# Editing a minibinder against a Streptomyces chorismate pyruvate-lyase family protein

Our target is a chorismate pyruvate-lyase family protein from Streptomyces: MLLTSDGSTTLLLEALVGEELVVHVSSQEQRPAGEFSEASMVFHDLTDRCPLLVRRSQVHMRQGEPISDNLVRAPVDGSALYALMEDRQAPLGRGMGRLGVSQARQLLSMGLGSWPDTPGSTKTCASKTYVMVERGRPVMYMAEKFNPAYVPVRTQDQVPASA

We start from this 88-residue minibinder: GRRFSRSEARRALRRIIRVLEEMADQLVEQAGSDGFDPDDLLQEFLDDAEFLLQVFANRYGDPDPQQELRNFIDEAFRRLQEALRRRQ

Structure prediction before any mutation:
């Protein structure tokens, strides 16, 4: 299975651009679950004080700007998937395939997000959010945003409300 | 925006086809494991394949390789669907 933001789409993007991509983990920390309303909704058994692993990463060509900007949240629960996420240097999808971890991906939303343009300004980008599920239990929340220079917004997603 | 030649688009098409084939094979292997619904696996393949098609069309722009990729995705989906049915 091609999985998760800094792993699963990395292989797809590598094929598209024709070079091996680099993952840069810009932050990885544990934060109280109450700080993340959408992630708390996904992880039904967490209280507001339960720690979530929160990881932000960018995928880019070796000498290029970021192609994707990715947010990952996962319960601190000792699972094989959590152990994989603690490795800040490895793409999640590549590592998950190597470990033989069995997860299903459930799409939560697909649509538009905001990408940095100039200081204080943003531009529209494609985005996806989804949950990794293991044996019917959510184990990871993923939000991917894609640089519009590489992954443009779909024409049908850009249609103005005048229709 | 950089413009890409037809030969660059076709090289990218070949790389993408290999990734889609590997992805389909991995999904079939995954279906042999506990807890996977074949319909969910099929939807996952479609989501990734449609993502690739959209980005490929925009980046390379050449309609002939785009149509070739669409045709491949449709055939790969049918083969995946049959392979998953046989594993039930």
């Amino acid at each position: 299975m091609l999985l998760t933001s800094d792993g699963s789409t990395t292989l797809l993007l590598e094929a598209l651009v024709g070079e091996e991509l680099v993952v840069h983990v810009s932050s990885q920390e544990q934060r109280p679950a109450g700080e993340f309303s959408e992630a708390s909704m996904v992880f039904h058994d967490l209280t507001d004080r339960c720690p979530l692993l929160v990881r932000r990463s960018q995928v880019h060509m070796r000498q290029g700007e970021p192609i994707s900007d990715n947010l990952v949240r996962a319960p601190v629960d000792g699972s094989a998937l959590y152990a994989l996420m603690e490795d800040r240097q490895a793409p999640l999808g590549r590592g998950m395939g190597r470990l033989g971890v069995s997860q299903a991906r459930q799409l939560l939303s697909m649509g538009l997000g905001s990408w940095p343009d100039t200081p204080g300004s943003t531009k529209t980008c494609a985005s996806k959010t989804y949950v990794m599920v293991e044996r019917g239990r959510p184990v990871m929340y993923m939000a991917e945003k894609f640089n519009p220079a590489y992954v443009p917004v779909r024409t049908q997603d850009q249609v103005p409300a005048s229709a | 925006g950089r413009r890409f030649s037809r030969s660059e688009a076709r090289r990218a098409l070949r790389r993408i086809i290999r990734v889609l084939e590997e992805m389909a094979d991995q999904l079939v292997e995954q279906a042999g494991s506990d807890g996977f619904d074949p319909d969910d696996l099929l939807q996952e393949f479609l989501d990734d394949a449609e993502f690739l098609l959209q980005v490929f069309a925009n980046r390379y722009g050449d309609p002939d390789p785009q149509q070739e990729l669409r045709n491949f995705i449709d055939e790969a989906f049918r083969r995946l669907q049959e392979a998953l049915r046989r594993r039930q």

The site centres on a target helix that presents Leu12, Leu13, Ala15 and Leu16, a hydrophobic patch met by the binder's first two helices. The binder also reaches the target's N-terminus, a strand carrying Arg105, and a loop around Val151. Every structure here is computed, and every effect reflects a model's assessment of the predicted interface rather than a measurement.

## Met23Leu

We begin with Met23Leu, which leaves predicted affinity about the same. On the binder's first helix, methionine rests against target Leu2, whereas leucine only grazes target Met1. That contact seems dispensable, and we keep the parent sequence, our best design so far.

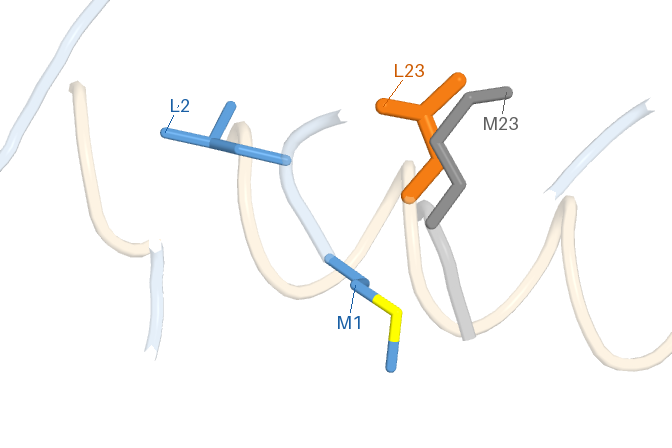
Met23Leu beside target Met1 and Leu2, with the old side chain gray, the new one orange and target residues blue. Each close-up shows one of several predicted models, with close polar atoms joined by dashes; some don't hold up in repeat predictions, and the text doesn't count them.

## Ile16Phe

Ile16Phe underperforms badly in silico. This first-helix isoleucine sits against target Ala15 and Leu16, and with phenylalanine the binder cannot be placed reliably. The ring may be too bulky for a spot so close to the target helix.

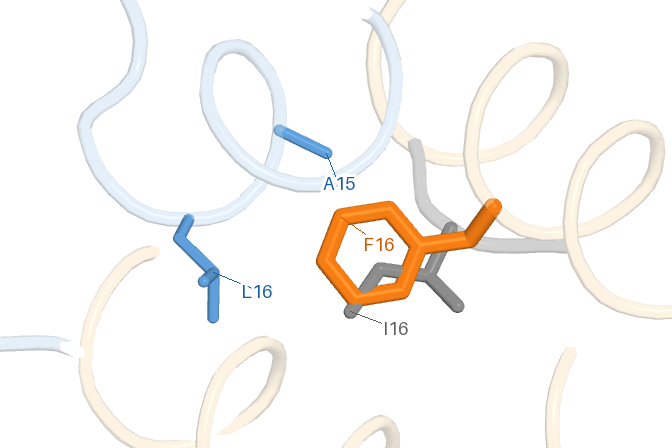
Ile16Phe with target Ala15 and Leu16.

## Glu44Phe

On the binder's second helix, Glu44Phe is predicted to be harmful. Both side chains lie against target Arg105, while contacts elsewhere come and go. Perhaps this charged neighbourhood prefers a polar partner. Glutamate stays.

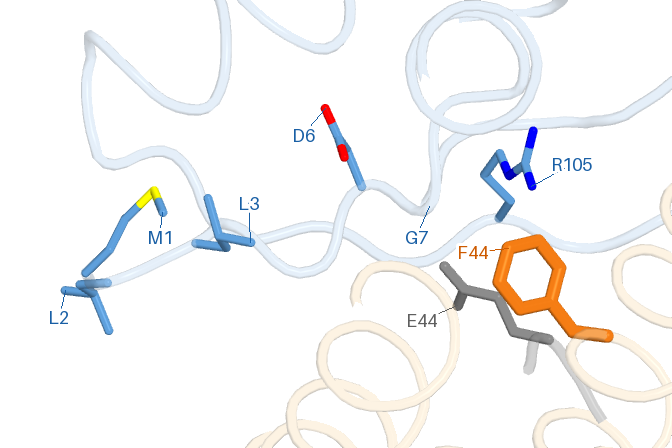
Glu44Phe near target Arg105 and the target's N-terminal residues.

## Leu27Glu

Leu27Glu is predicted to be harmless. Neither residue at this first-helix position makes lasting contact with the target, which may be why a new charge is tolerated. With no gain, we leave it behind.

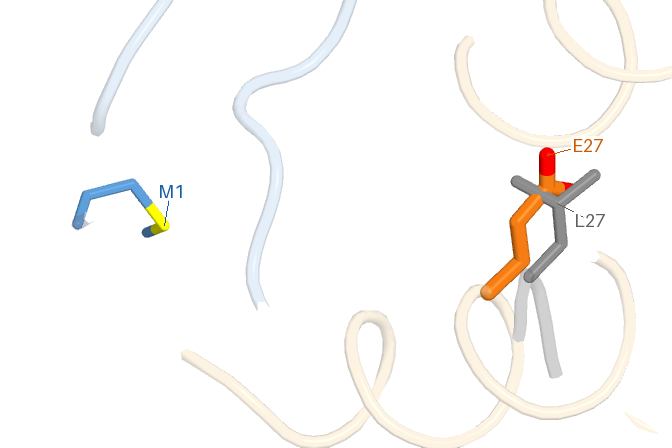
Leu27Glu with target Met1.

## Arg15Gln

With Arg15Gln, predicted affinity is far lower. From the first helix, arginine hydrogen-bonds to the backbone of target Ala15 and Leu16 and leans on Ala15 and Gly18. The variant has no dependable modelled placement. Exposed carbonyls at a helix end suit a long, positive donor, and glutamine is shorter and neutral.

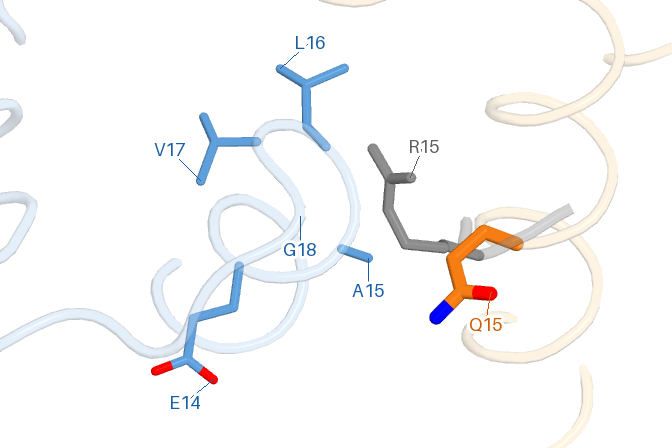
Arg15Gln beside target residues Glu14 through Gly18.

## Gln30Ala

Gln30Ala performs on a par with the parent sequence in silico and is not kept. Trimming this first-helix side chain removes its contact with target Met1, while binder Asp48 gains a salt bridge to target Lys128. The loss appears minor, or else compensated.

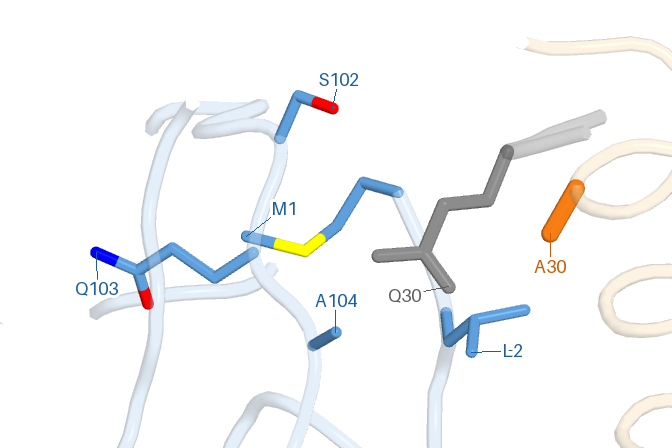
Gln30Ala with target Met1, Leu2 and Ser102 through Ala104.

## Arg15His

Arg15His is predicted to be very harmful. As with glutamine, no trustworthy arrangement of the complex emerges. Histidine is short and mostly uncharged, so it probably cannot reproduce arginine's bonds to the target backbone.

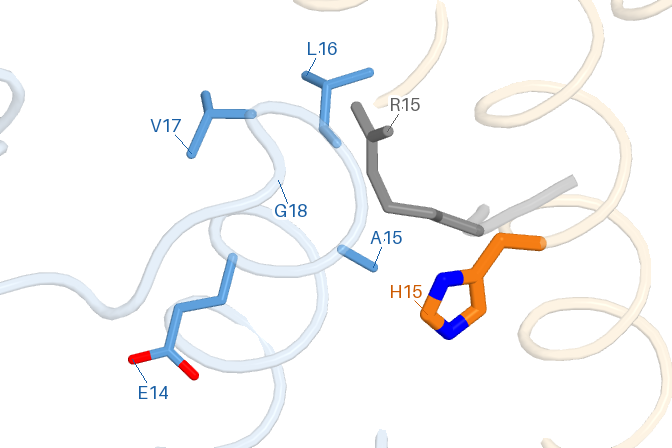
Arg15His beside target residues Glu14 through Gly18.

## Met23Tyr

Met23Tyr outperforms the parent sequence in silico. Where methionine touches target Leu2, tyrosine settles against target Leu3. A broad aromatic ring may cover this hydrophobic stretch better than methionine or leucine does. We carry the edit forward.

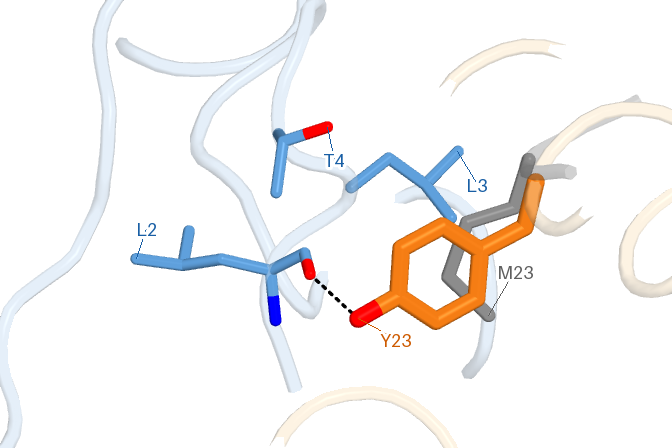
Met23Tyr with target Leu2, Leu3 and Thr4.

## Leu52Ile

Predicted affinity is higher with Leu52Ile, which joins the parent sequence. Both isomers reach from the second helix to target Leu12 and Leu16, so their own contacts do not explain the gain. Binder Leu20, Glu44 and Phe56 now meet target Leu12, Ala104 and Leu16, respectively, suggesting a closer overall fit.

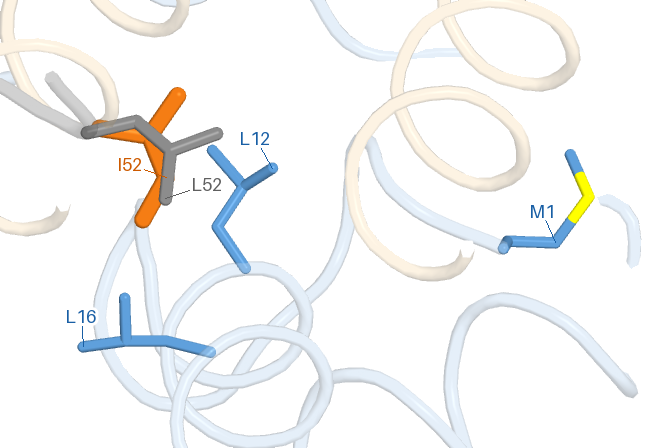
Leu52Ile with target Met1, Leu12 and Leu16.

## Phe36Leu and Asp48Ser

Together, Phe36Leu and Asp48Ser make little difference to predicted affinity, and neither is kept. Binder loop position 36 has no persistent target contact before or after. On the second helix, serine gives up aspartate's salt bridge to target Arg105 and only brushes target Leu12. The bridge looks inessential, although one edit could mask the other.

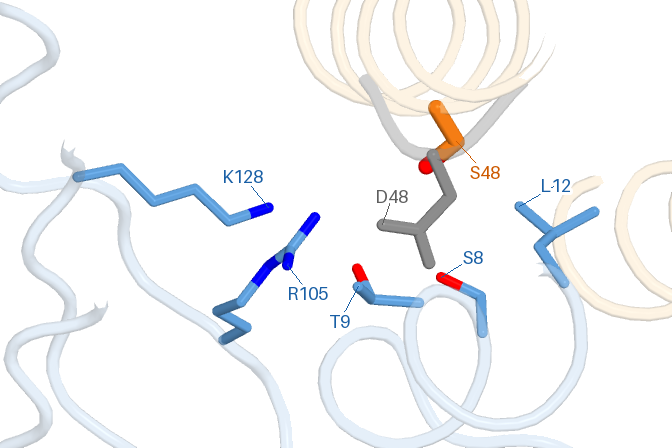
Asp48Ser with target Ser8, Thr9, Leu12, Arg105 and Lys128.

## Glu44Arg

The charge reversal Glu44Arg is predicted to be harmless. Glutamate touches target Ala104 and Arg105 and hydrogen-bonds to the latter's backbone. Arginine bonds to the backbone of target Gln103 instead, while bringing like charge near Arg105. Hydrogen bonding may matter more here than charge. The parent sequence stands.

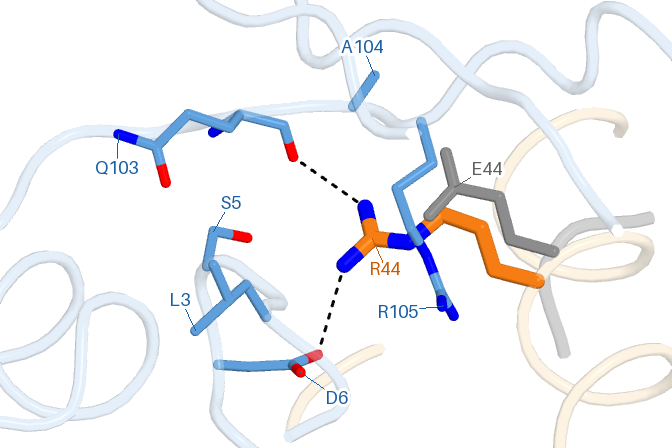
Glu44Arg with target residues including Gln103, Ala104 and Arg105.

## Tyr23Phe

Tyr23Phe leaves predicted affinity essentially level. In the current parent sequence, tyrosine contacts target Leu3 and hydrogen-bonds to target Arg105. Phenylalanine lacks that bond and lies against target Leu2. We keep tyrosine, but infer that its ring matters more than its hydroxyl.

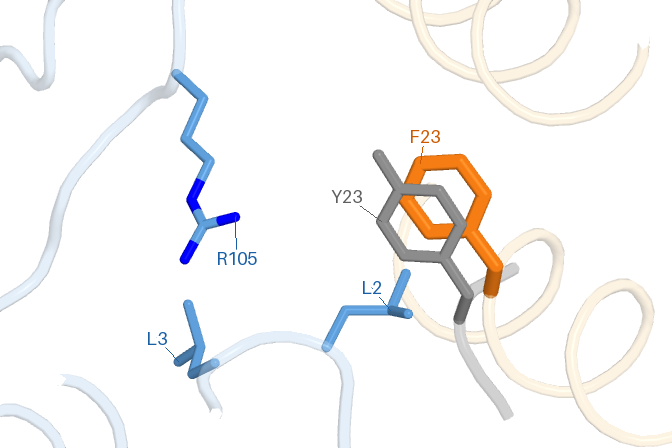
Tyr23Phe with target Leu2, Leu3 and Arg105.

## Ile16Phe and Ile52Thr

The variant combining Ile16Phe and Ile52Thr underperforms by a wide margin in silico. Phenylalanine still meets target Ala15 and Leu16, but the smaller, polar threonine loses target Leu16 and scarcely reaches Leu12. Reduced hydrophobic burial could contribute, yet Ile16Phe alone is predicted to be very harmful in the starting design, so we cannot isolate threonine's share.

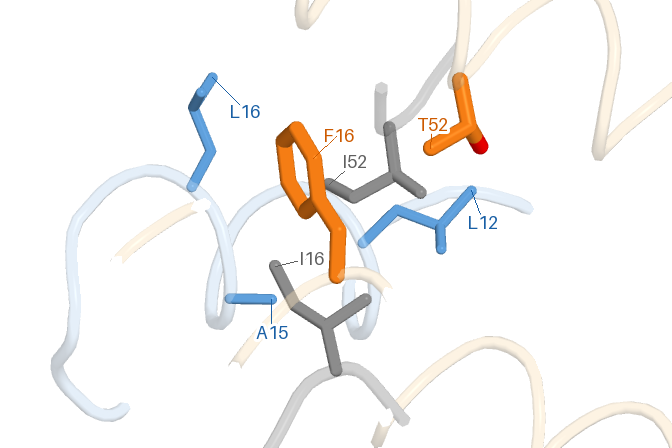
Ile16Phe and Ile52Thr with target Leu12, Ala15 and Leu16.

## Arg15His on the updated parent sequence

With Tyr23 and Ile52 in the binder, Arg15His again gives far lower predicted affinity. Arginine's bonds to the backbone of target Ala15 and Leu16 vanish, histidine finds no stable contact, and the binder shifts position. This supports an anchoring role for arginine.

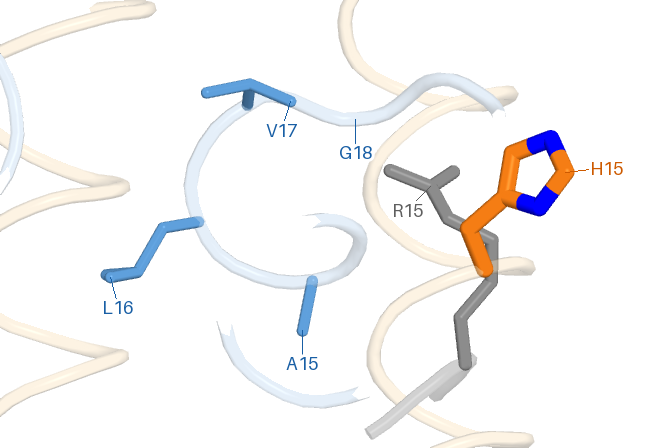
Arg15His with target residues Ala15 through Gly18.

## Ile52Met

Ile52Met roughly matches the parent sequence in silico. Methionine preserves the contacts with target Leu12 and Leu16, so an unbranched hydrophobic chain can apparently serve too. Isoleucine remains.

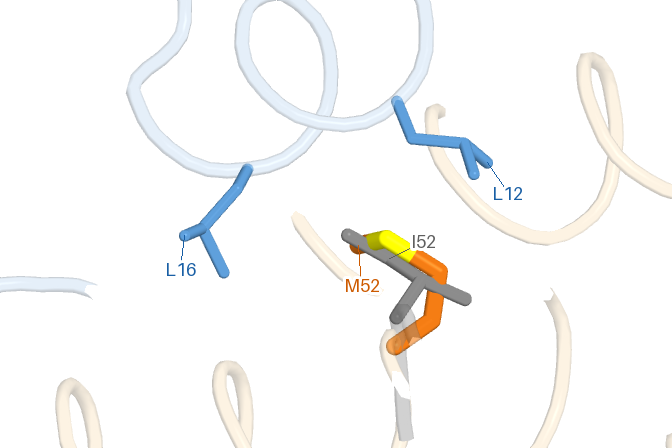
Ile52Met with target Leu12 and Leu16.

## Leu20Asn

Leu20Asn lowers predicted affinity and is dropped. Leucine on the first helix nestles against target Leu12, which asparagine hardly reaches. A polar amide is probably a poor partner for this greasy surface.

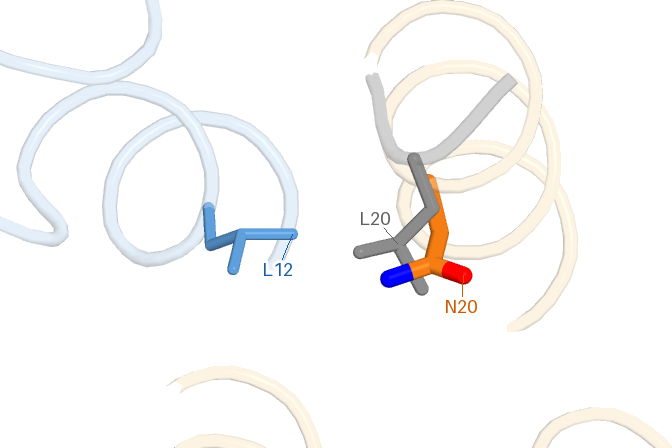
Leu20Asn with target Leu12.

## Leu41His and Glu44Asn

Leu41His and Glu44Asn are predicted to be helpful as a pair, and both are kept. On the second helix, histidine reaches target Ala104, where leucine has no consistent contact. Asparagine gives up Ala104 but retains the backbone hydrogen bond to target Arg105, and binder Asp40 gains a hydrogen bond to target Gln106. Broader engagement of this strand may explain the gain, though we cannot credit either edit alone.

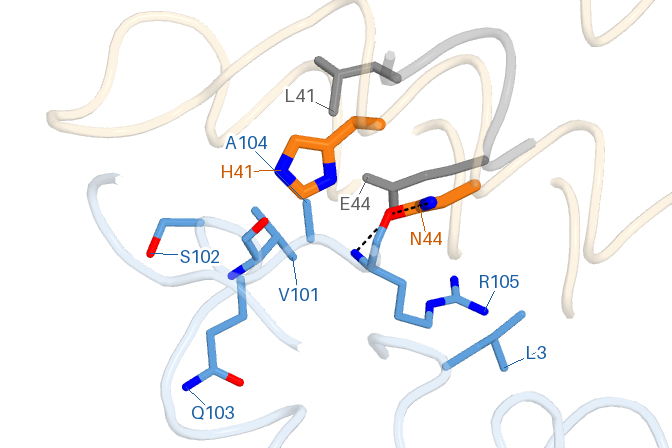
Leu41His and Glu44Asn with target Leu3 and Val101 through Arg105.

## Met23Tyr, Leu41His, Glu44Asn and Leu52Ile together

The best design overall carries these four edits: GRRFSRSEARRALRRIIRVLEEYADQLVEQAGSDGFDPDDHLQNFLDDAEFILQVFANRYGDPDPQQELRNFIDEAFRRLQEALRRRQ

Its predicted affinity is far higher than the starting design's, and its interface is modelled with confidence.

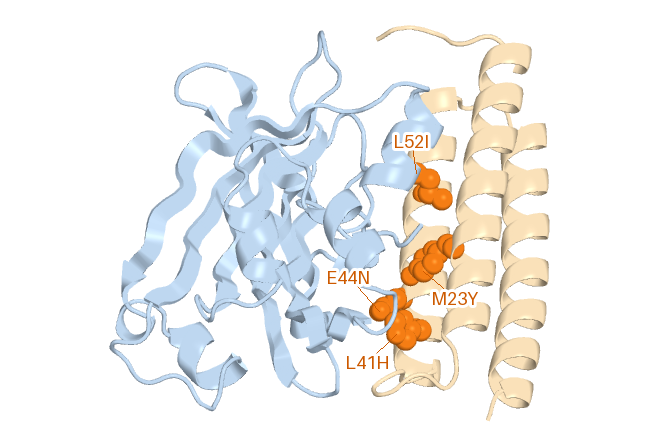
The final complex, with the target pale blue, the binder pale orange and side chains that differ from the start as orange spheres.

So what does this target want? The predictions favor a hydrophobic face over target Leu12 through Leu16, with isoleucine at binder position 16, leucine at 20, and isoleucine or methionine at 52. Binder Phe51, Val55 and Phe56 also cover this patch, though no variant tests them. Where that target helix ends, they strongly favor binder Arg15 bonding to the backbone.

Toward the target's N-terminal leucines, the predictions favor an aromatic ring at binder position 23. Along the target's Arg105 strand, they favor a polar hydrogen-bonding residue at binder position 44, best as asparagine paired with His41. Binder positions 27 and 30, and 36 and 48 together, tolerate the edits tried. In the binder, the predictions argue against glutamine or histidine at 15, phenylalanine at 16 or 44, and small polar residues at 20 and possibly 52.